Mutations in a minibinder modelled against an ABC transporter protein

Target, ATP-binding cassette sub-family G member 4-like from Dinoponera quadriceps (possibly a single domain): MSCYVMQENVVQPNLTVIEAMTFAADLKLGKRKSRFEKCVIIDEILNTLRLSASRNTTSEKLSGGEKKRLMIALELVNNPPIIFLDEPTR

Starting binder, 70 residues: DSKEEEEKILNFIADVYIIIKKKIEQGASIEELVKIYEKALEELKKMSGVTEKFLKIFEFLFKILIKKAQ

Predicted starting complex, target first:
Amino acid sequence: MSCYVMQENVVQPNLTVIEAMTFAADLKLGKRKSRFEKCVIIDEILNTLRLSASRNTTSEKLSGGEKKRLMIALELVNNPPIIFLDEPTR
Amino acid sequence: DSKEEEEKILNFIADVYIIIKKKIEQGASIEELVKIYEKALEELKKMSGVTEKFLKIFEFLFKILIKKAQ
Repeated sequence: MSCYVMQENVVQPNLTVIEAMTFAADLKLGKRKSRFEKCVIIDEILNTLRLSASRNTTSEKLSGGEKKRLMIALELVNNPPIIFLDEPTR
Repeated sequence: DSKEEEEKILNFIADVYIIIKKKIEQGASIEELVKIYEKALEELKKMSGVTEKFLKIFEFLFKILIKKAQ
């Protein structure tokens, strides 16, 4: 029963930071943003939250502060503020 | 250095986000949530190295949480 209750921002422990962000971006931005645009958004969010160095670290191995910031990062990719959006290529 | 200051700021923002999220799950009123946010915002503005970008991120995260609480 616990496996069917998935919260929107729950991070799977064996996913790396970049994998978790990519899955979230695909789910939330998928049809409206190109792969390049999603990568730009993800990179900006990770840099701003100081998670770029940990992008290939699994979420279970992050420090406590990094885990908290990853939760914020996932929230931001699900609802990206304009300040993270570069001008989209037209 | 400035990177350590920024990490302290980001950790504070994340801590407050988690606190407010837990209060929402516990049924806190919008009024209580705004008071928590305003107090935290005052503390955030006093932190060395805080930028407008961090303030906007904090405000945006609160707006997301309030939207979910309504």

The site is a largely helical surface where the target's nonpolar L49, M71, I72, L76, P81, I83 and F84 lie alongside its charged R50, K68, R69 and E75. The binder meets it with helices 1 and 3. All structures and binding outcomes here are computed predictions, and none comes from an experiment. Mutations are always in the binder, and each mutant is compared with the parent sequence, the best design up to that point.

L10W+Y17W alters helix 1, where L10 packs against target L49, R50 and R69, and Y17 lies on target M71, I72 and E75, hydrogen-bonding to the glutamate. The mutant ranks lower. W10 gains a hydrogen bond to the target's T48 backbone but leaves R50, while W17 keeps its packing without the bond to E75. Losing the tyrosine hydroxyl or crowding position 10 could each be responsible.

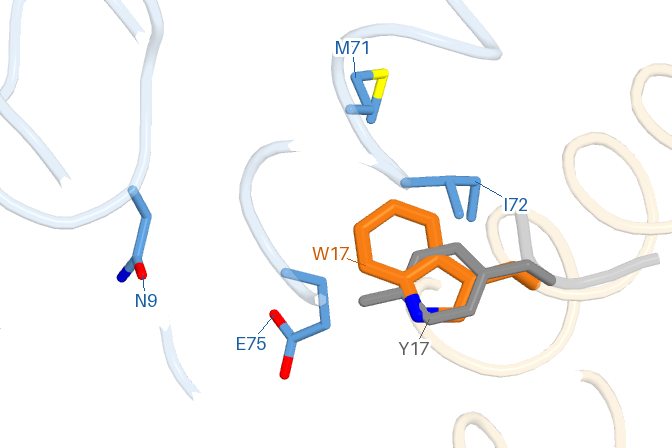
Y17W beside target M71, I72 and E75, with the old side chain gray, the new one orange and target residues blue. Throughout, dashed lines are the polar contacts of just the one model drawn; some don't hold up in repeat predictions, and the text doesn't count them.

F60T replaces a helix 3 ring that rests on target L76, N79 and P81. This mutant is superior by the score and becomes the parent sequence. T60 still touches L76 and P81, so a compact side chain may fit this spot more easily. The gain comes even though binder K53 loses its salt bridge to target E44 and hydrogen bond to T48.

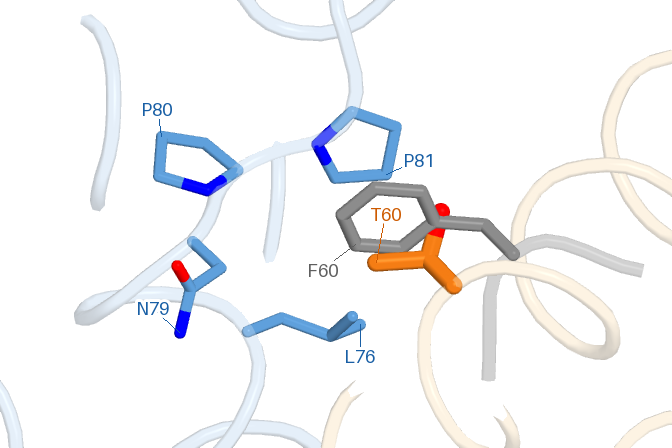
F60T beside target L76, N79 and P81.

In K3D+L10Q+N11W+K68F, K3 has no steady contact, L10 lies against target L49, R50 and R69, N11 hydrogen-bonds to R69, and binder K68 touches target M6 and pairs with E75. The mutant ranks far lower, with no reliable placement on the target. Removing nonpolar packing and two polar links together is plausibly too much, although no single mutation can be blamed.

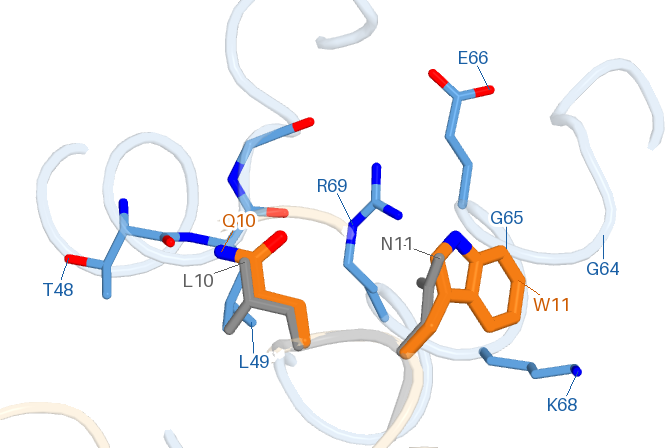
L10Q and N11W, overlaid on the parent's pose, near target L49, R50 and R69.

K53T+L61H changes K53, which packs on target T48 and I83, and L61, which covers target I72 and L76. It is far inferior by the score, and its position in the complex is uncertain. A polar histidine probably suits those two aliphatic residues poorly, but K53T may contribute.

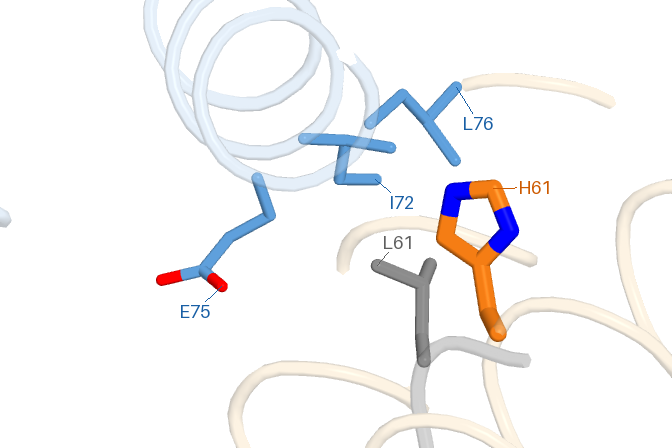
L61H beside target I72, E75 and L76.

K56I+K68R involves a lysine that grazes target P81 and I83 and another that touches target M6 and forms a salt bridge with E75. The ranking is essentially unchanged, so the parent sequence stays. I56 packs on I83 to no evident benefit, and R68 preserves the charge pair.

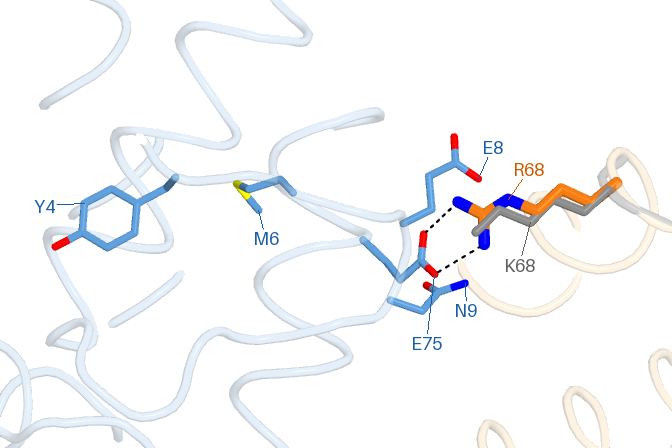
Binder K68R near target M6 and E75.

E6Q+I18W replaces the acid paired with target R50 and an isoleucine lying on target K68 and M71. The result ranks lower. Q6 forms only a neutral hydrogen bond, and binder K3 now sits near the like-charged R50. W18 keeps the same partners, but binder Y17 loses contact with target M71, and T60 with L76. Both the missing charge and the added bulk are plausible causes.

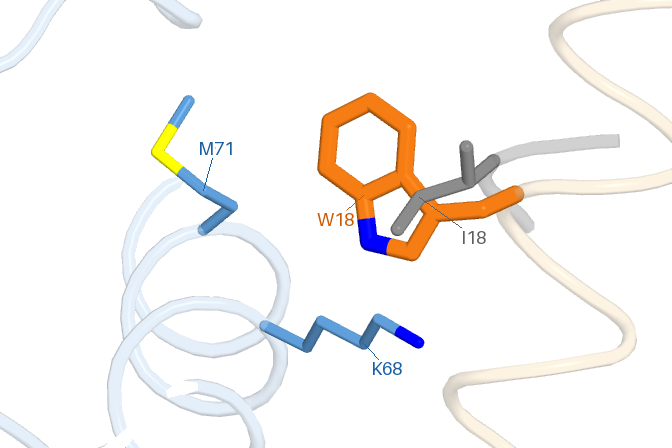
I18W beside target K68 and M71.

A14G removes the methyl group that sits against target K68 and I72. By the score, the mutant is inferior. Glycine only brushes target M71 and I72, while binder E7 and L10 lose contact with target R50 and N11 loses its bond to R69. The methyl probably helps seat helix 1, and glycine also tends to destabilize helices.

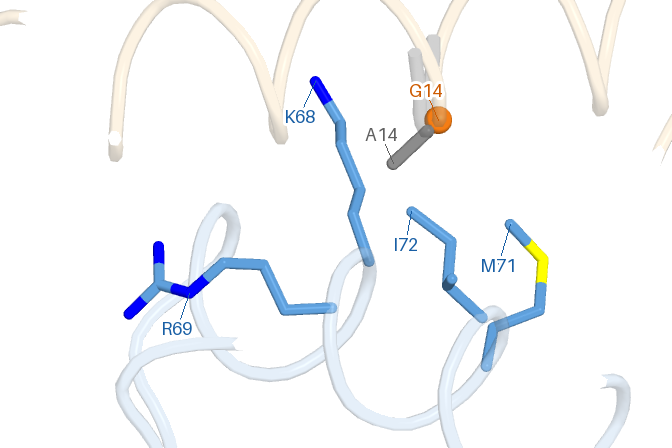
A14G among target K68, R69, M71 and I72.

E7I exchanges a glutamate that packs against target R50. It ranks about level with the parent sequence and is not kept. Isoleucine makes the same contact, suggesting that this position needs no negative charge.

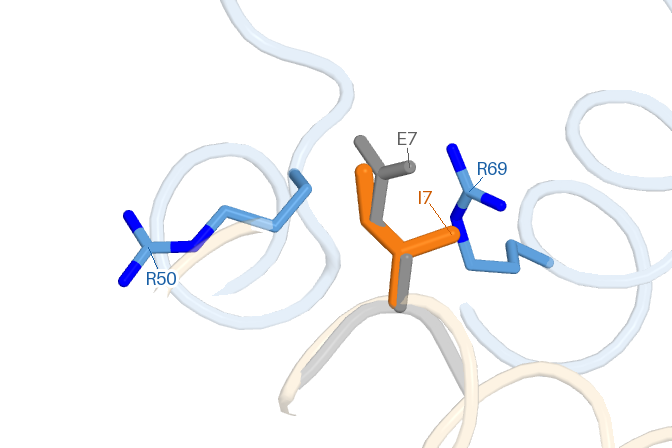
E7I near target R50 and R69.

I13N affects a residue that only lightly touches target I72. The mutant ranks lower. N13 has no steady target contact, and a restored salt bridge from binder K53 to target E44 does not compensate. The isoleucine may matter mainly for the binder's own packing, and asparagine is a poorer helix former.

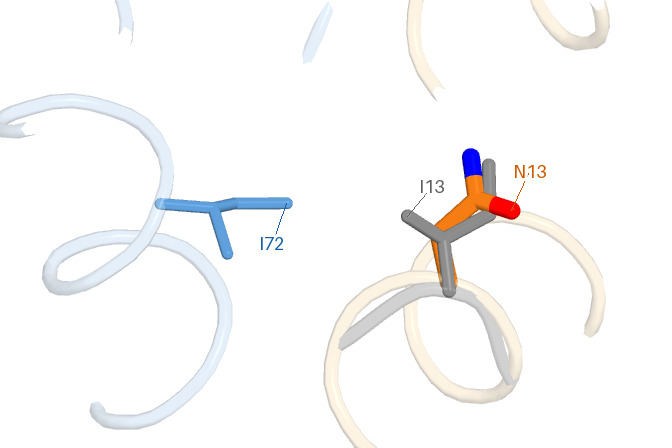
I13N near target I72.

L61R+I64F changes neighbours on helix 3, with L61 on target I72 and L76 and I64 on target E75 and N79. This pair ranks far lower and yields no trustworthy binding pose. Burying a charge against nonpolar side chains is a likely cost, though the larger ring at 64 could also interfere.

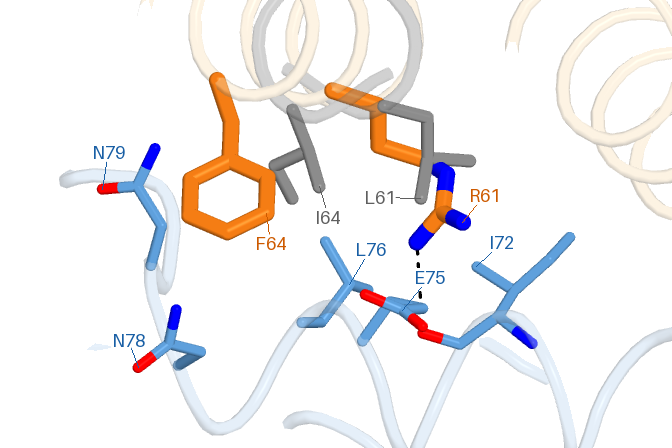
L61R and I64F near target I72, E75, L76 and N79.

E7I+T51K again replaces the glutamate against target R50, along with a loop threonine that has no steady target contact. The combination ranks higher and is carried forward. I7 packs on R50, while K51 makes no lasting contact. Because E7I alone made little difference, T51K seems to supply the gain, alone or together with I7, but the contacts do not show how.

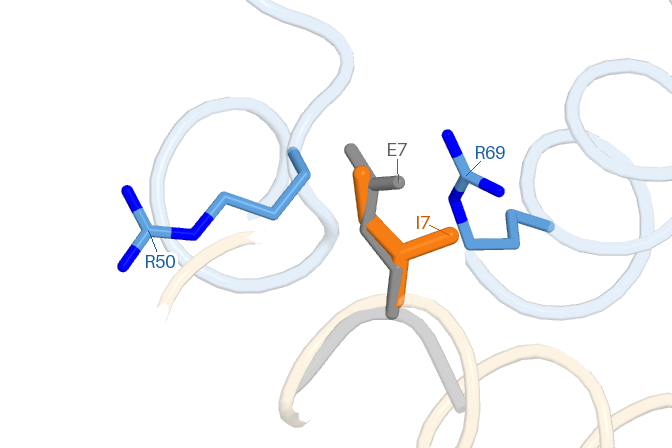
E7I, from E7I+T51K, near target R50 and R69.

I7M+D15E lengthens two side chains, I7 against target R50 and D15, which packs and forms a salt bridge with target K68. The mutant is inferior by the score. M7 additionally reaches target R69 and E15 keeps the bridge, so the contacts offer no explanation. Greater side-chain flexibility is one possible cost.

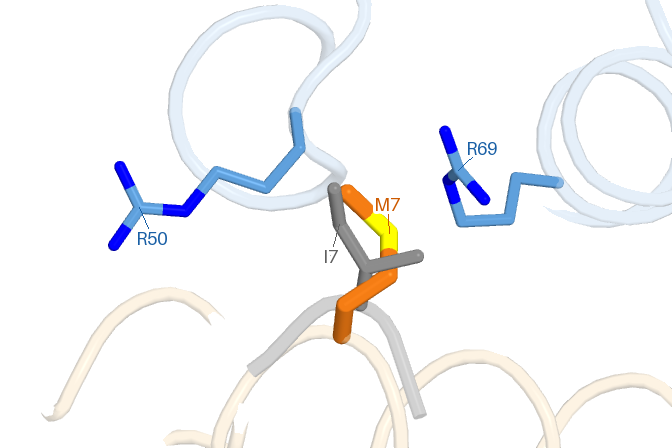
I7M near target R50 and R69.

In D15E+K53R+L61K+K68A, the original residues are D15, paired with target K68; K53, on target T48; L61, on target I72 and L76; and binder K68, paired with target E75. The mutant ranks far lower, and no dependable complex emerges. As before, a polar residue at 61 is suspect, although alanine at 68 also removes the means of forming a salt bridge.

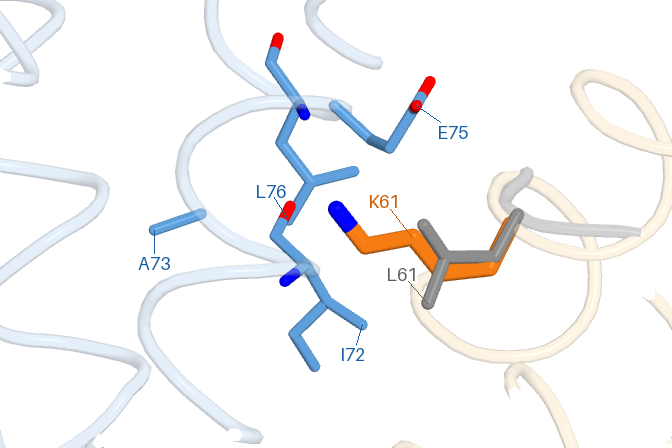
L61K, overlaid on the parent's pose, near target I72, E75 and L76.

E6L replaces the glutamate that forms a salt bridge with target R50. It ranks lower. Leucine packs against the arginine but cannot balance its charge, which, consistent with the earlier glutamine mutant, suggests that position 6 needs an acid.

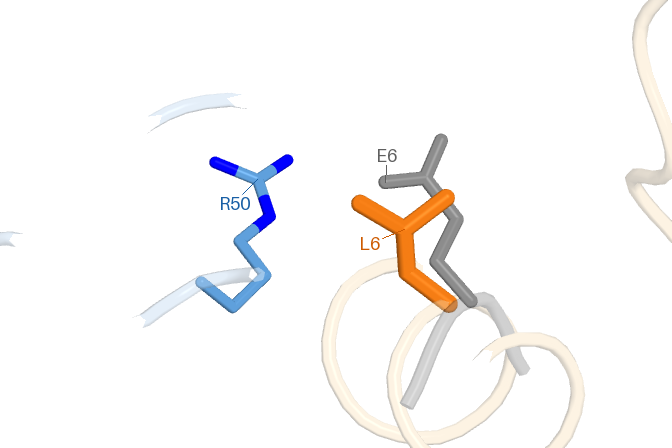
E6L beside target R50.

D1S+E6D+K56E+K68R changes D1, which has no steady contact; E6, paired with target R50; K56, which grazes target I83; and binder K68, paired with target E75. The mutant is superior by the score and becomes the parent sequence. D6 both pairs with and packs on R50, E56 packs on I83, R68 keeps its bridge, and S1 stays clear of the target. Binder I7 now reaches target R69 and L61 reaches E75, although binder K51 approaches the like-charged R50. A closer fit may explain the gain, but no mutation is isolated.

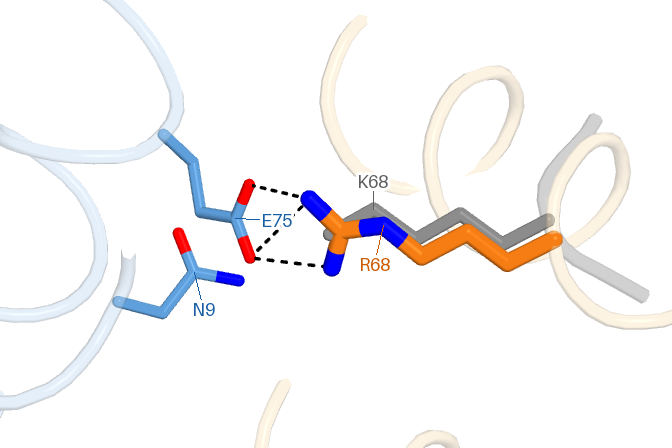
Binder K68R near target N9 and E75.

E56S shortens the glutamate resting on target I83. The score is about the same, and E56 is retained. Serine makes only a glancing contact with I83, so packing here appears to contribute little.

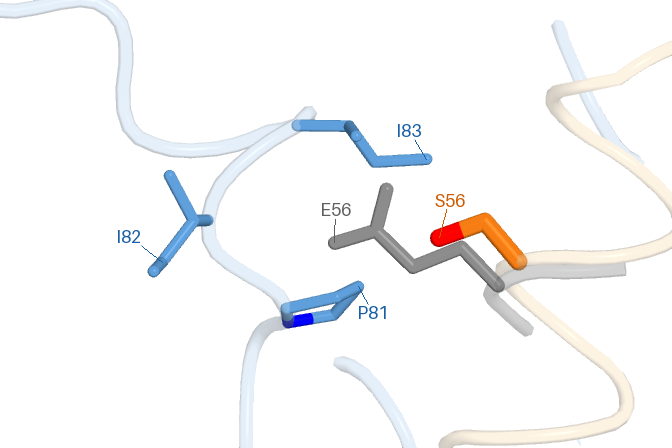
E56S near target P81, I82 and I83.

The best design carries D1S+E6D+E7I+T51K+K56E+F60T+K68R. It ranks far higher than the starting binder, and its interface is predicted with confidence.

Final sequence: SSKEEDIKILNFIADVYIIIKKKIEQGASIEELVKIYEKALEELKKMSGVKEKFLEIFETLFKILIKRAQ

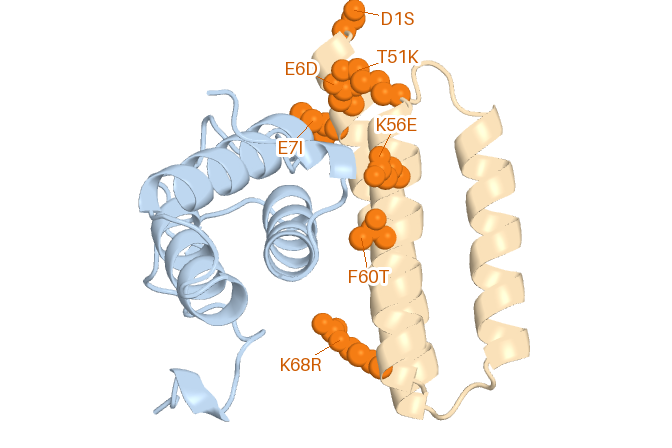
The final complex, with the target pale blue, the binder pale orange and side chains that differ from the start as orange spheres.

The predictions favor a binder with modestly sized side chains on the target's nonpolar surface: alanine at 14 against target K68 and I72, threonine over phenylalanine at 60 against L76 and P81, and leucine at 61 across I72 and L76. Binder L10, Y17, I18, I57 and I64 complete this packing, although none was varied alone. Around it, the favored design places an acid at 6 for target R50, asparagine at 11 for R69, aspartate at 15 for K68, and both the Y17 hydroxyl and a basic residue at 68 for E75. Isoleucine at 13 and the I7 and K51 combination are also favored, while position 56 appears tolerant. The predictions argue against glycine at 14, asparagine at 13 and loss of the charge at 6. They also caution against tryptophan on the binding face of helix 1 and polar or charged residues at 61, though these were tested only alongside other mutations.